# Side-chain swaps in a minibinder against a glyoxalase-family protein

The site poses a problem of mixed chemistry: a binder must cover exposed hydrophobic side chains while accommodating the charges, amides and strand backbone beside them. The target is a glyoxalase/bleomycin resistance/extradiol dioxygenase family protein from Pseudomonadota, possibly a single domain of it, and the binder has 77 residues. All structures and binding outcomes here are computed, not measured.

Target sequence: MQQTQPMECGIPVTDLDAMLDFYCSVLGCKESRRADIPAQLSNQLAVAPDGYVNVWLETPGGEIIKLMQPPAAPQPHQAGQHLATRGGIGYLTFYCSDLHDTLAAAEAKGATLRSDRTLIDPERPLRLCFFADPEGNIIELVEVG

Starting binder: SDDAEPNSPGSRALLRMMKKYGFKEADQAWIAEDARKNPAARKAARLLAEVEAEAGDEDPELLQSLFIAVLVSIFPF

Backbone model:
């Protein structure tokens, strides 16, 4: 495989406005494109039976995340107590320089810390946490130094 | 002639297909503009126009394949 562009990630969402606010205001993403994908095409792609709104977000690192809102609310992502006990795409990792402030902002907007808070103690040379976004998708934040 | 022109046969065929599929006018506009900037999308749109001109709707699966080829050259879903 000769990859020519960075990979992208698609995330079905129930509340597009709340999820846009979370990814943009907490994780620093910016909306670059938006389209209403018609039902005929979304069916042919095997993505959604009745169309969906597709919003392309650019991460601060230049990756693309697509938030996808079908008319019928998708079932939320429901990881167990340990995320690796269920198959599928598990989590995304964001590297940042301000983990404590980012996590606080995330919690204020509906994220739920999943990992032990001792992993973010200021004395650690590498700090990390795992949290669930407002709809249960798992995010790892990592701060080095 | 020039496939990058807004009135090229490829651009017009792309707009007809987007309208037929039910894309909003605002989405049609930016998708058509981006398709004109992308060489692979222009080539697929030209082929779409050629098949449509030669055979009309005789092969709807081919028209559909070419339309999707235009779209995925600009953005994946």
């Amino acid at each position: 495989m000769q990859q020519t562009q960075p990979m992208e990630c698609g995330i079905p969402v129930t509340d597009l406005d709340a999820m846009l606010d979370f990814y943009c205001s907490v994780l620093g993403c910016k909306e670059s494109r938006r389209a209403d994908i018609p039902a005929q095409l979304s069916n042919q792609l095997a993505v959604a039976p009745d169309g969906y709104v597709n919003v392309w977000l650019e991460t601060p690192g230049g990756e693309i995340i697509k938030l996808m809102q079908p008319p019928a609310a998708p079932q939320p992502h429901q990881a167990g107590q340990h995320l690796a006990t269920r198959g599928g795409i598990g989590y995304l990792t964001f590297y940042c320089s301000d983990l404590h402030d980012t996590l606080a902002a995330a919690e204020a907007k509906g994220a739920t810390l999943r990992s032990d808070r001792t992993l973010i103690d200021p004395e650690r040379p590498l700090r990390l946490c795992f949290f669930a976004d407002p709809e249960g998708n798992i995010i790892e934040l990592v701060e080095v130094g | 002639s020039d496939d990058a022109e807004p009135n090229s046969p490829g651009s017009r065929a792309l707009l007809r297909m987007m309208k037929k599929y039910g894309f909003k006018e605002a989405d049609q506009a930016w998708i058509a503009e981006d398709a004109r900037k992308n060489p692979a999308a222009r080539k697929a749109a030209r082929l779409l126009a050629e098949v449509e001109a030669e055979a009309g709707d005789e092969d709807p699966e081919l028209l559909q394949s070419l339309f999707i080829a235009v779209l995925v050259s600009i953005f994946p879903f």

On the target, L41 and L45 lie in a helix with Q40 and Q44. P38 sits in a loop just before it, and strands carry R33 through I37, as well as Y52, N54, W56 and K66. Each trial makes one swap in the parent, the best design up to that point.

## Trial 1: F77M

In the F77M variant, the predicted interaction with the target is preserved. The binder's C-terminal phenylalanine packs against target I37, L41 and L45, whereas methionine keeps only L45. A long, flexible hydrophobic chain apparently suffices here despite touching less of the patch. The starting design remains the parent.

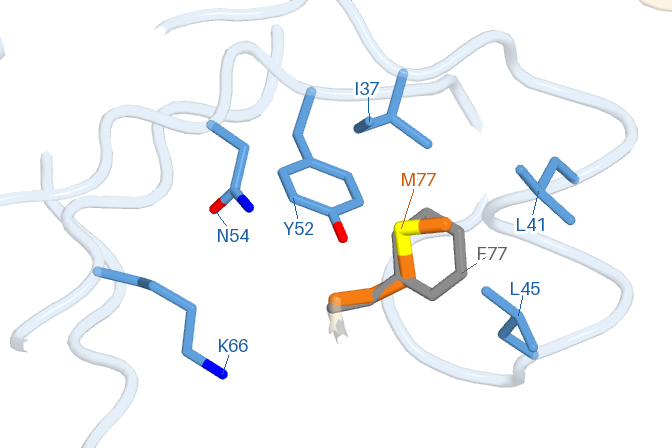
F77M beside target I37, L41 and L45, with the old side chain in gray, the new one in orange and target residues in blue. Each close-up shows one of several predicted models, with close polar atoms joined by dashes; the text counts only contacts that most of the models share.

## Trial 2: I68V

Variant I68V is predicted to bind about as well as the parent. Isoleucine in binder helix 4 rests on target L41, and valine, one carbon shorter, only grazes it. Close packing from this position seems dispensable, but the swap brings no gain and is not kept.

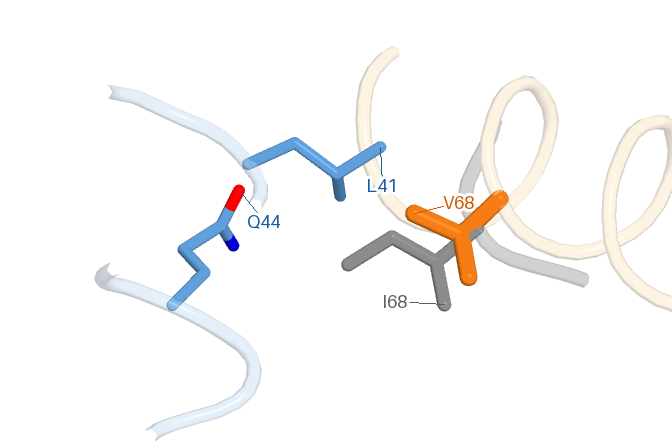
I68V with target L41 and Q44.

## Trial 3: F23L

Here F23L is examined, and predicted binding is diminished by it. F23, in the loop after binder helix 1, lies against target P38 and L41. A flat aromatic ring can stack on a proline ring in a way that leucine cannot. The variant yields no reliable bound structure, however, so that explanation is tentative. The parent stands.

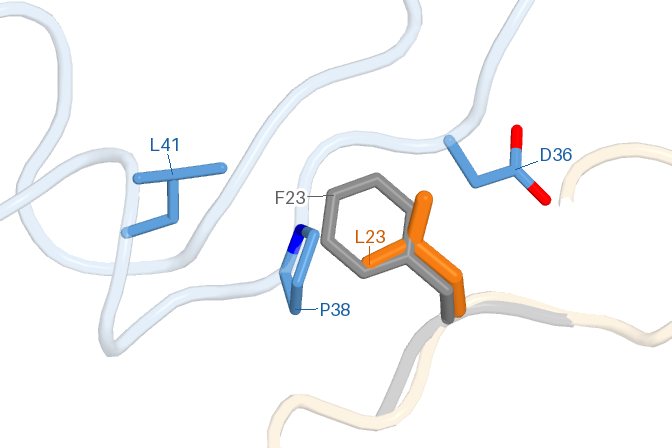
F23L with target D36, P38 and L41.

## Trial 4: Y21E

In the Y21E variant, the modelled interaction is essentially unchanged. Tyrosine in binder helix 1 packs against target Q40 and L41; glutamate gives up that packing and forms a hydrogen bond with Q40. The polar contact may offset the lost surface. Tyrosine is retained.

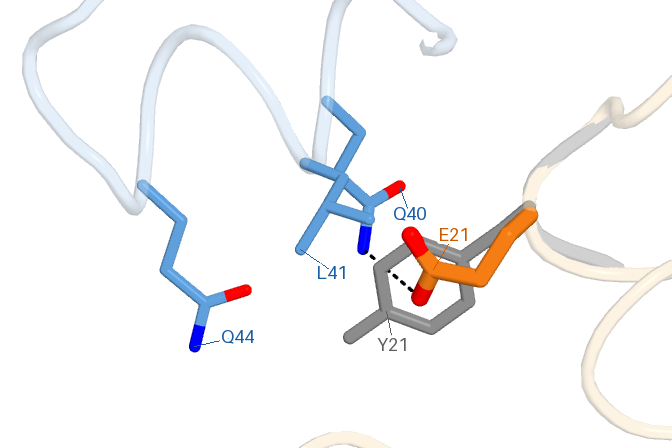
Y21E with target Q40, L41 and Q44.

## Trial 5: Y21M

Variant Y21M behaves in the prediction as a binder equivalent to the parent. Methionine covers target Q40 and L41, as tyrosine does. Together with the glutamate result, this suggests that position 21 needs neither a ring nor a hydroxyl. The parent is unchanged.

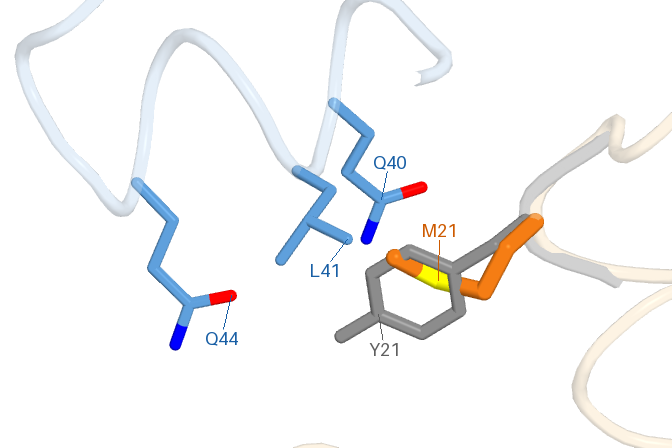
Y21M with target Q40, L41 and Q44.

## Trial 6: D34E

With D34E, computed binding is unaffected. Aspartate in binder helix 2 forms a salt bridge with target R33, and so does glutamate. The long, mobile arginine can presumably meet a carboxylate at either reach. The swap is not carried forward.

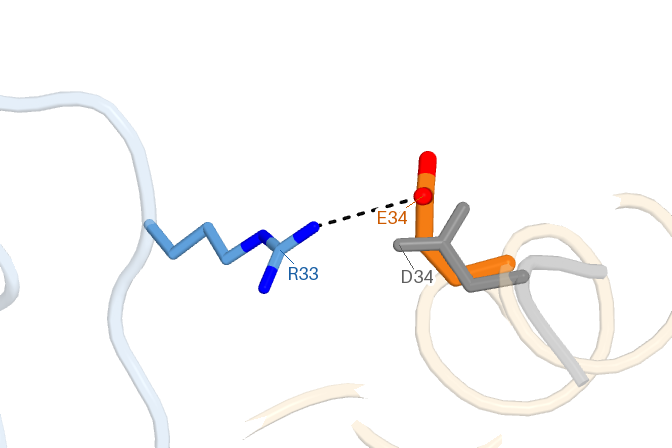
D34E with target R33.

## Trial 7: P76A

In the P76A variant, the predicted interaction is greatly strengthened. Proline in the binder's C-terminal loop only brushes target E8, W56 and K66, while alanine makes a backbone hydrogen bond to W56. Removing the proline ring frees the backbone to rotate, which may help the tail and its flanking phenylalanines settle against the target. This variant becomes the parent.

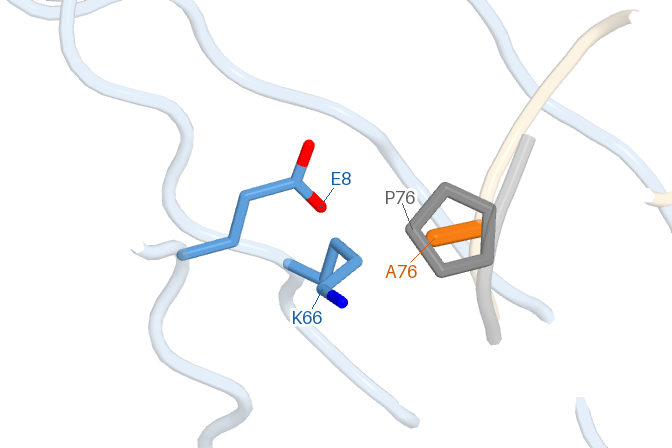
P76A with target E8 and K66.

## Trial 8: F23I

Variant F23I is predicted to be a severely compromised binder. Phenylalanine spans target P38 and L41, but isoleucine touches P38 alone. Shorter and branched close to the backbone, it appears unable to bridge the two. As with leucine, hydrophobicity alone does not seem to be enough, and F23 stays.

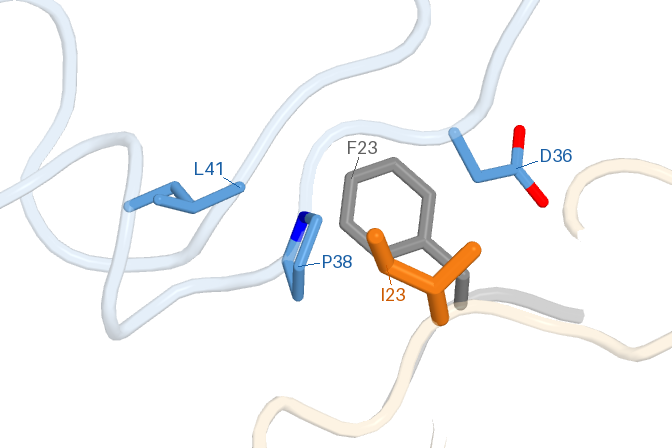
F23I with target D36, P38 and L41.

## Trial 9: F23Y

Here F23Y is tested, and predicted binding falls sharply. Tyrosine retains the ring that the parent lays on target P38 and L41, adding only a hydroxyl. That group may be too bulky or too polar for the spot, though the variant cannot be placed on the target with enough certainty to tell. The swap is dropped.

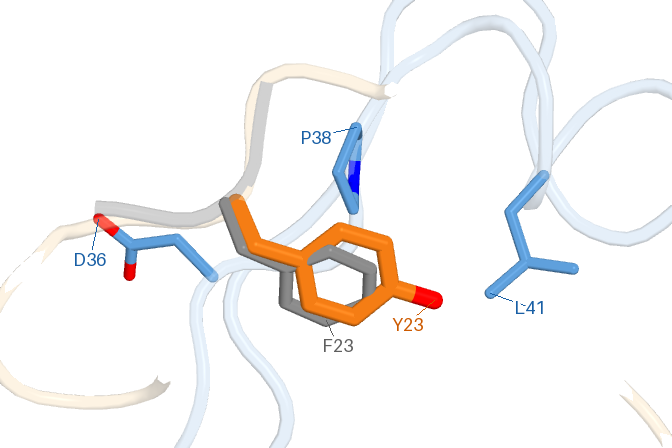
F23Y laid onto the parent's pose, with target D36, P38 and L41.

## Trial 10: F75M

In the F75M variant, the computed interaction is maintained. Methionine in the binder's C-terminal loop packs against target W56 just as phenylalanine does, consistent with the favorable contacts that sulfur often makes with aromatic rings. Elsewhere, binder Y21 gains packing on target Q44, with no evident benefit. The parent keeps F75.

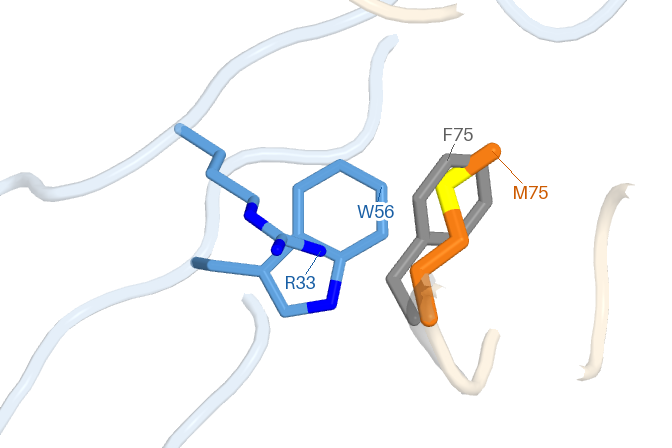
F75M with target R33 and W56.

## Trial 11: K20N

Variant K20N behaves as an improved binder in the prediction. Lysine in binder helix 1 has no persistent contact with the target, and asparagine only skims Q40. Neighboring Y21 gains packing on target Q44, but it also does so with F75M, to no advantage. The contacts therefore leave the improvement largely unexplained. The new parent carries K20N+P76A.

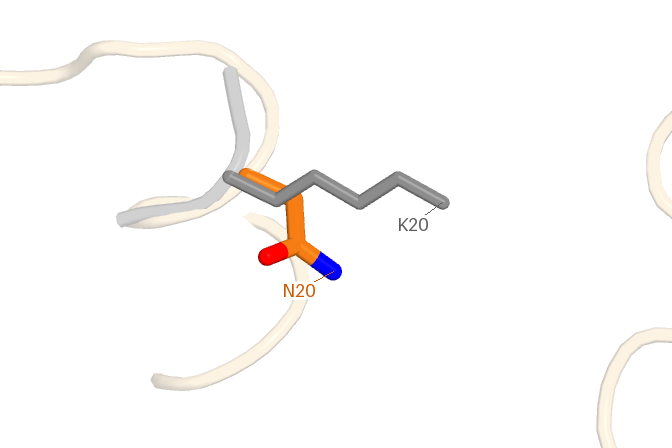
K20N, with no target residue close enough to be drawn.

## Trial 12: A76P

The reversion A76P diminishes predicted binding. Both alanine and the restored proline make a backbone hydrogen bond to target W56, so that bond alone cannot account for the preference seen in trial 7. The conformational constraint of proline is a more plausible cause, although the contacts do not establish it. Alanine is retained.

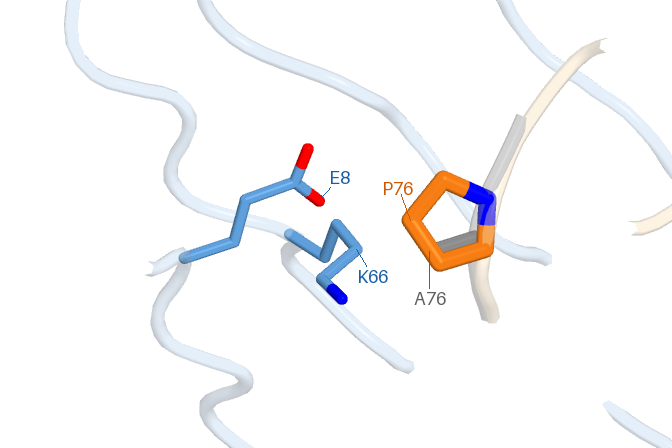
A76P with target E8 and K66.

## Trial 13: P60E

In the P60E variant, the modelled interaction is strengthened. Neither residue at this position in binder helix 4 holds a contact with the target, so any explanation is indirect. Glutamate restores a backbone NH and adds a negative charge, and either might steady the helix. The parent now carries K20N+P60E+P76A.

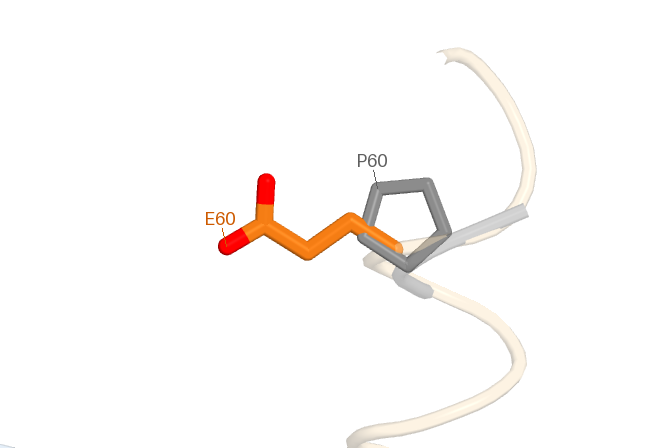
P60E, with no target residue near enough to be drawn.

## Trial 14: F77Y

Variant F77Y is predicted to be a much poorer binder than the parent. Phenylalanine packs on target I37, L41 and L45, and its backbone hydrogen-bonds to N54. Tyrosine loses I37, and the backbone bond moves to K66. Methionine also loses I37 in trial 1 without penalty, so the likelier fault is a hydroxyl that fits this hydrophobic patch badly and shifts the terminus. The swap is not kept.

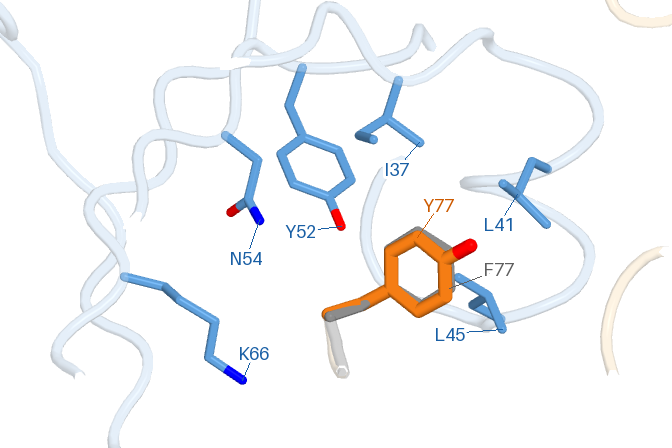
F77Y with target I37, L41, L45, N54 and K66.

## Trial 15: F77V

Here F77V is examined, and computed binding is reduced by it. Of the hydrophobic target residues under phenylalanine, valine keeps only L45, and the backbone hydrogen bond moves from N54 to Y52. Methionine is tolerated with the same reduced packing, albeit in an earlier parent, so the contacts explain little. Valine may be too short or too rigidly branched. F77 stays.

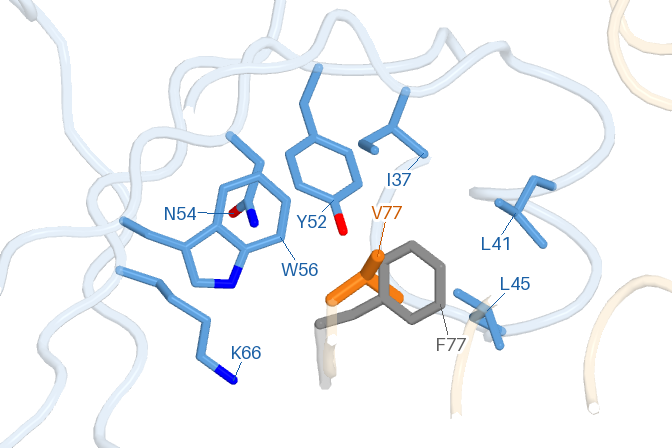
F77V with target I37, L41, L45, Y52 and N54.

## Trial 16: F23Y

In the F23Y variant of the current parent, the predicted interaction is greatly weakened. This time tyrosine is seen packing on target P38 and L41, the same partners as phenylalanine, so lost contacts are not the explanation. The repeated penalty points to the hydroxyl itself, perhaps through crowding or the cost of shedding water. The parent is unchanged.

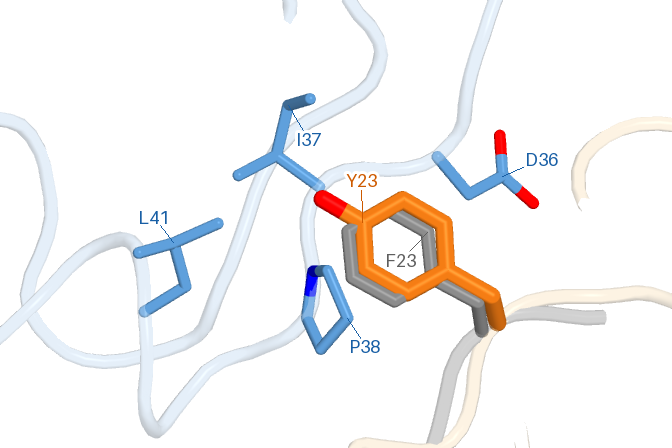
F23Y with target D36, I37, P38 and L41.

## The resulting design and what the target favors

The best design is K20N+P60E+P76A. It is predicted to bind far better than the starting design, and its interface is modelled with confidence.

Final binder: SDDAEPNSPGSRALLRMMKNYGFKEADQAWIAEDARKNPAARKAARLLAEVEAEAGDEDEELLQSLFIAVLVSIFAF

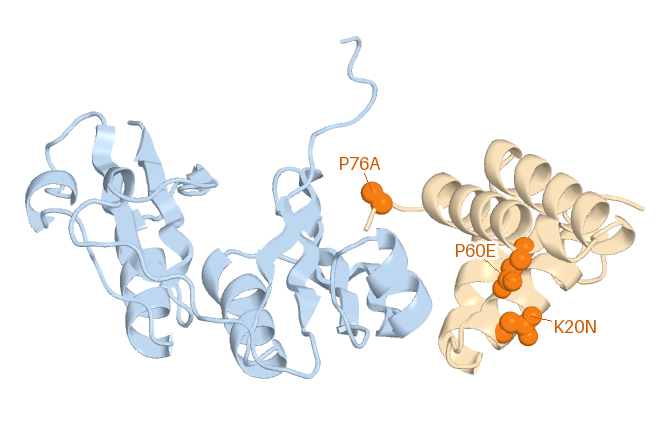
The whole final complex, with the target in pale blue, the binder in pale orange and the side chains that differ from the start as orange spheres.

The predictions favor hydrophobic cover for the target patch formed by I37, P38, L41 and L45, supplied by binder F23 and F77. Position 23 is the strictest tested: phenylalanine outperforms leucine, isoleucine and tyrosine. Position 77 favors phenylalanine and, at least in the starting design, accepts methionine. Beside it, position 75 can present either of those residues to target W56, and position 76 favors alanine.

The surrounding positions appear more forgiving. Binder position 21 accepts tyrosine, methionine or glutamate against the target helix, position 68 accepts isoleucine or valine near L41, and either acidic residue at position 34 pairs with target R33. Asparagine at 20 and glutamate at 60 are favored despite little or no direct contact.

Other modelled contacts persist but are untested. Binder K24 forms a salt bridge with target D36, and Q64 hydrogen-bonds to Q44. Binder D27 and W30 bond to the target backbone at D36 and R34, respectively, although D27 also lies near the like charge of D36.

The choices that the predictions disfavor are tyrosine at 23 or 77, branched aliphatic residues at 23, valine at 77, and proline at 60 or 76.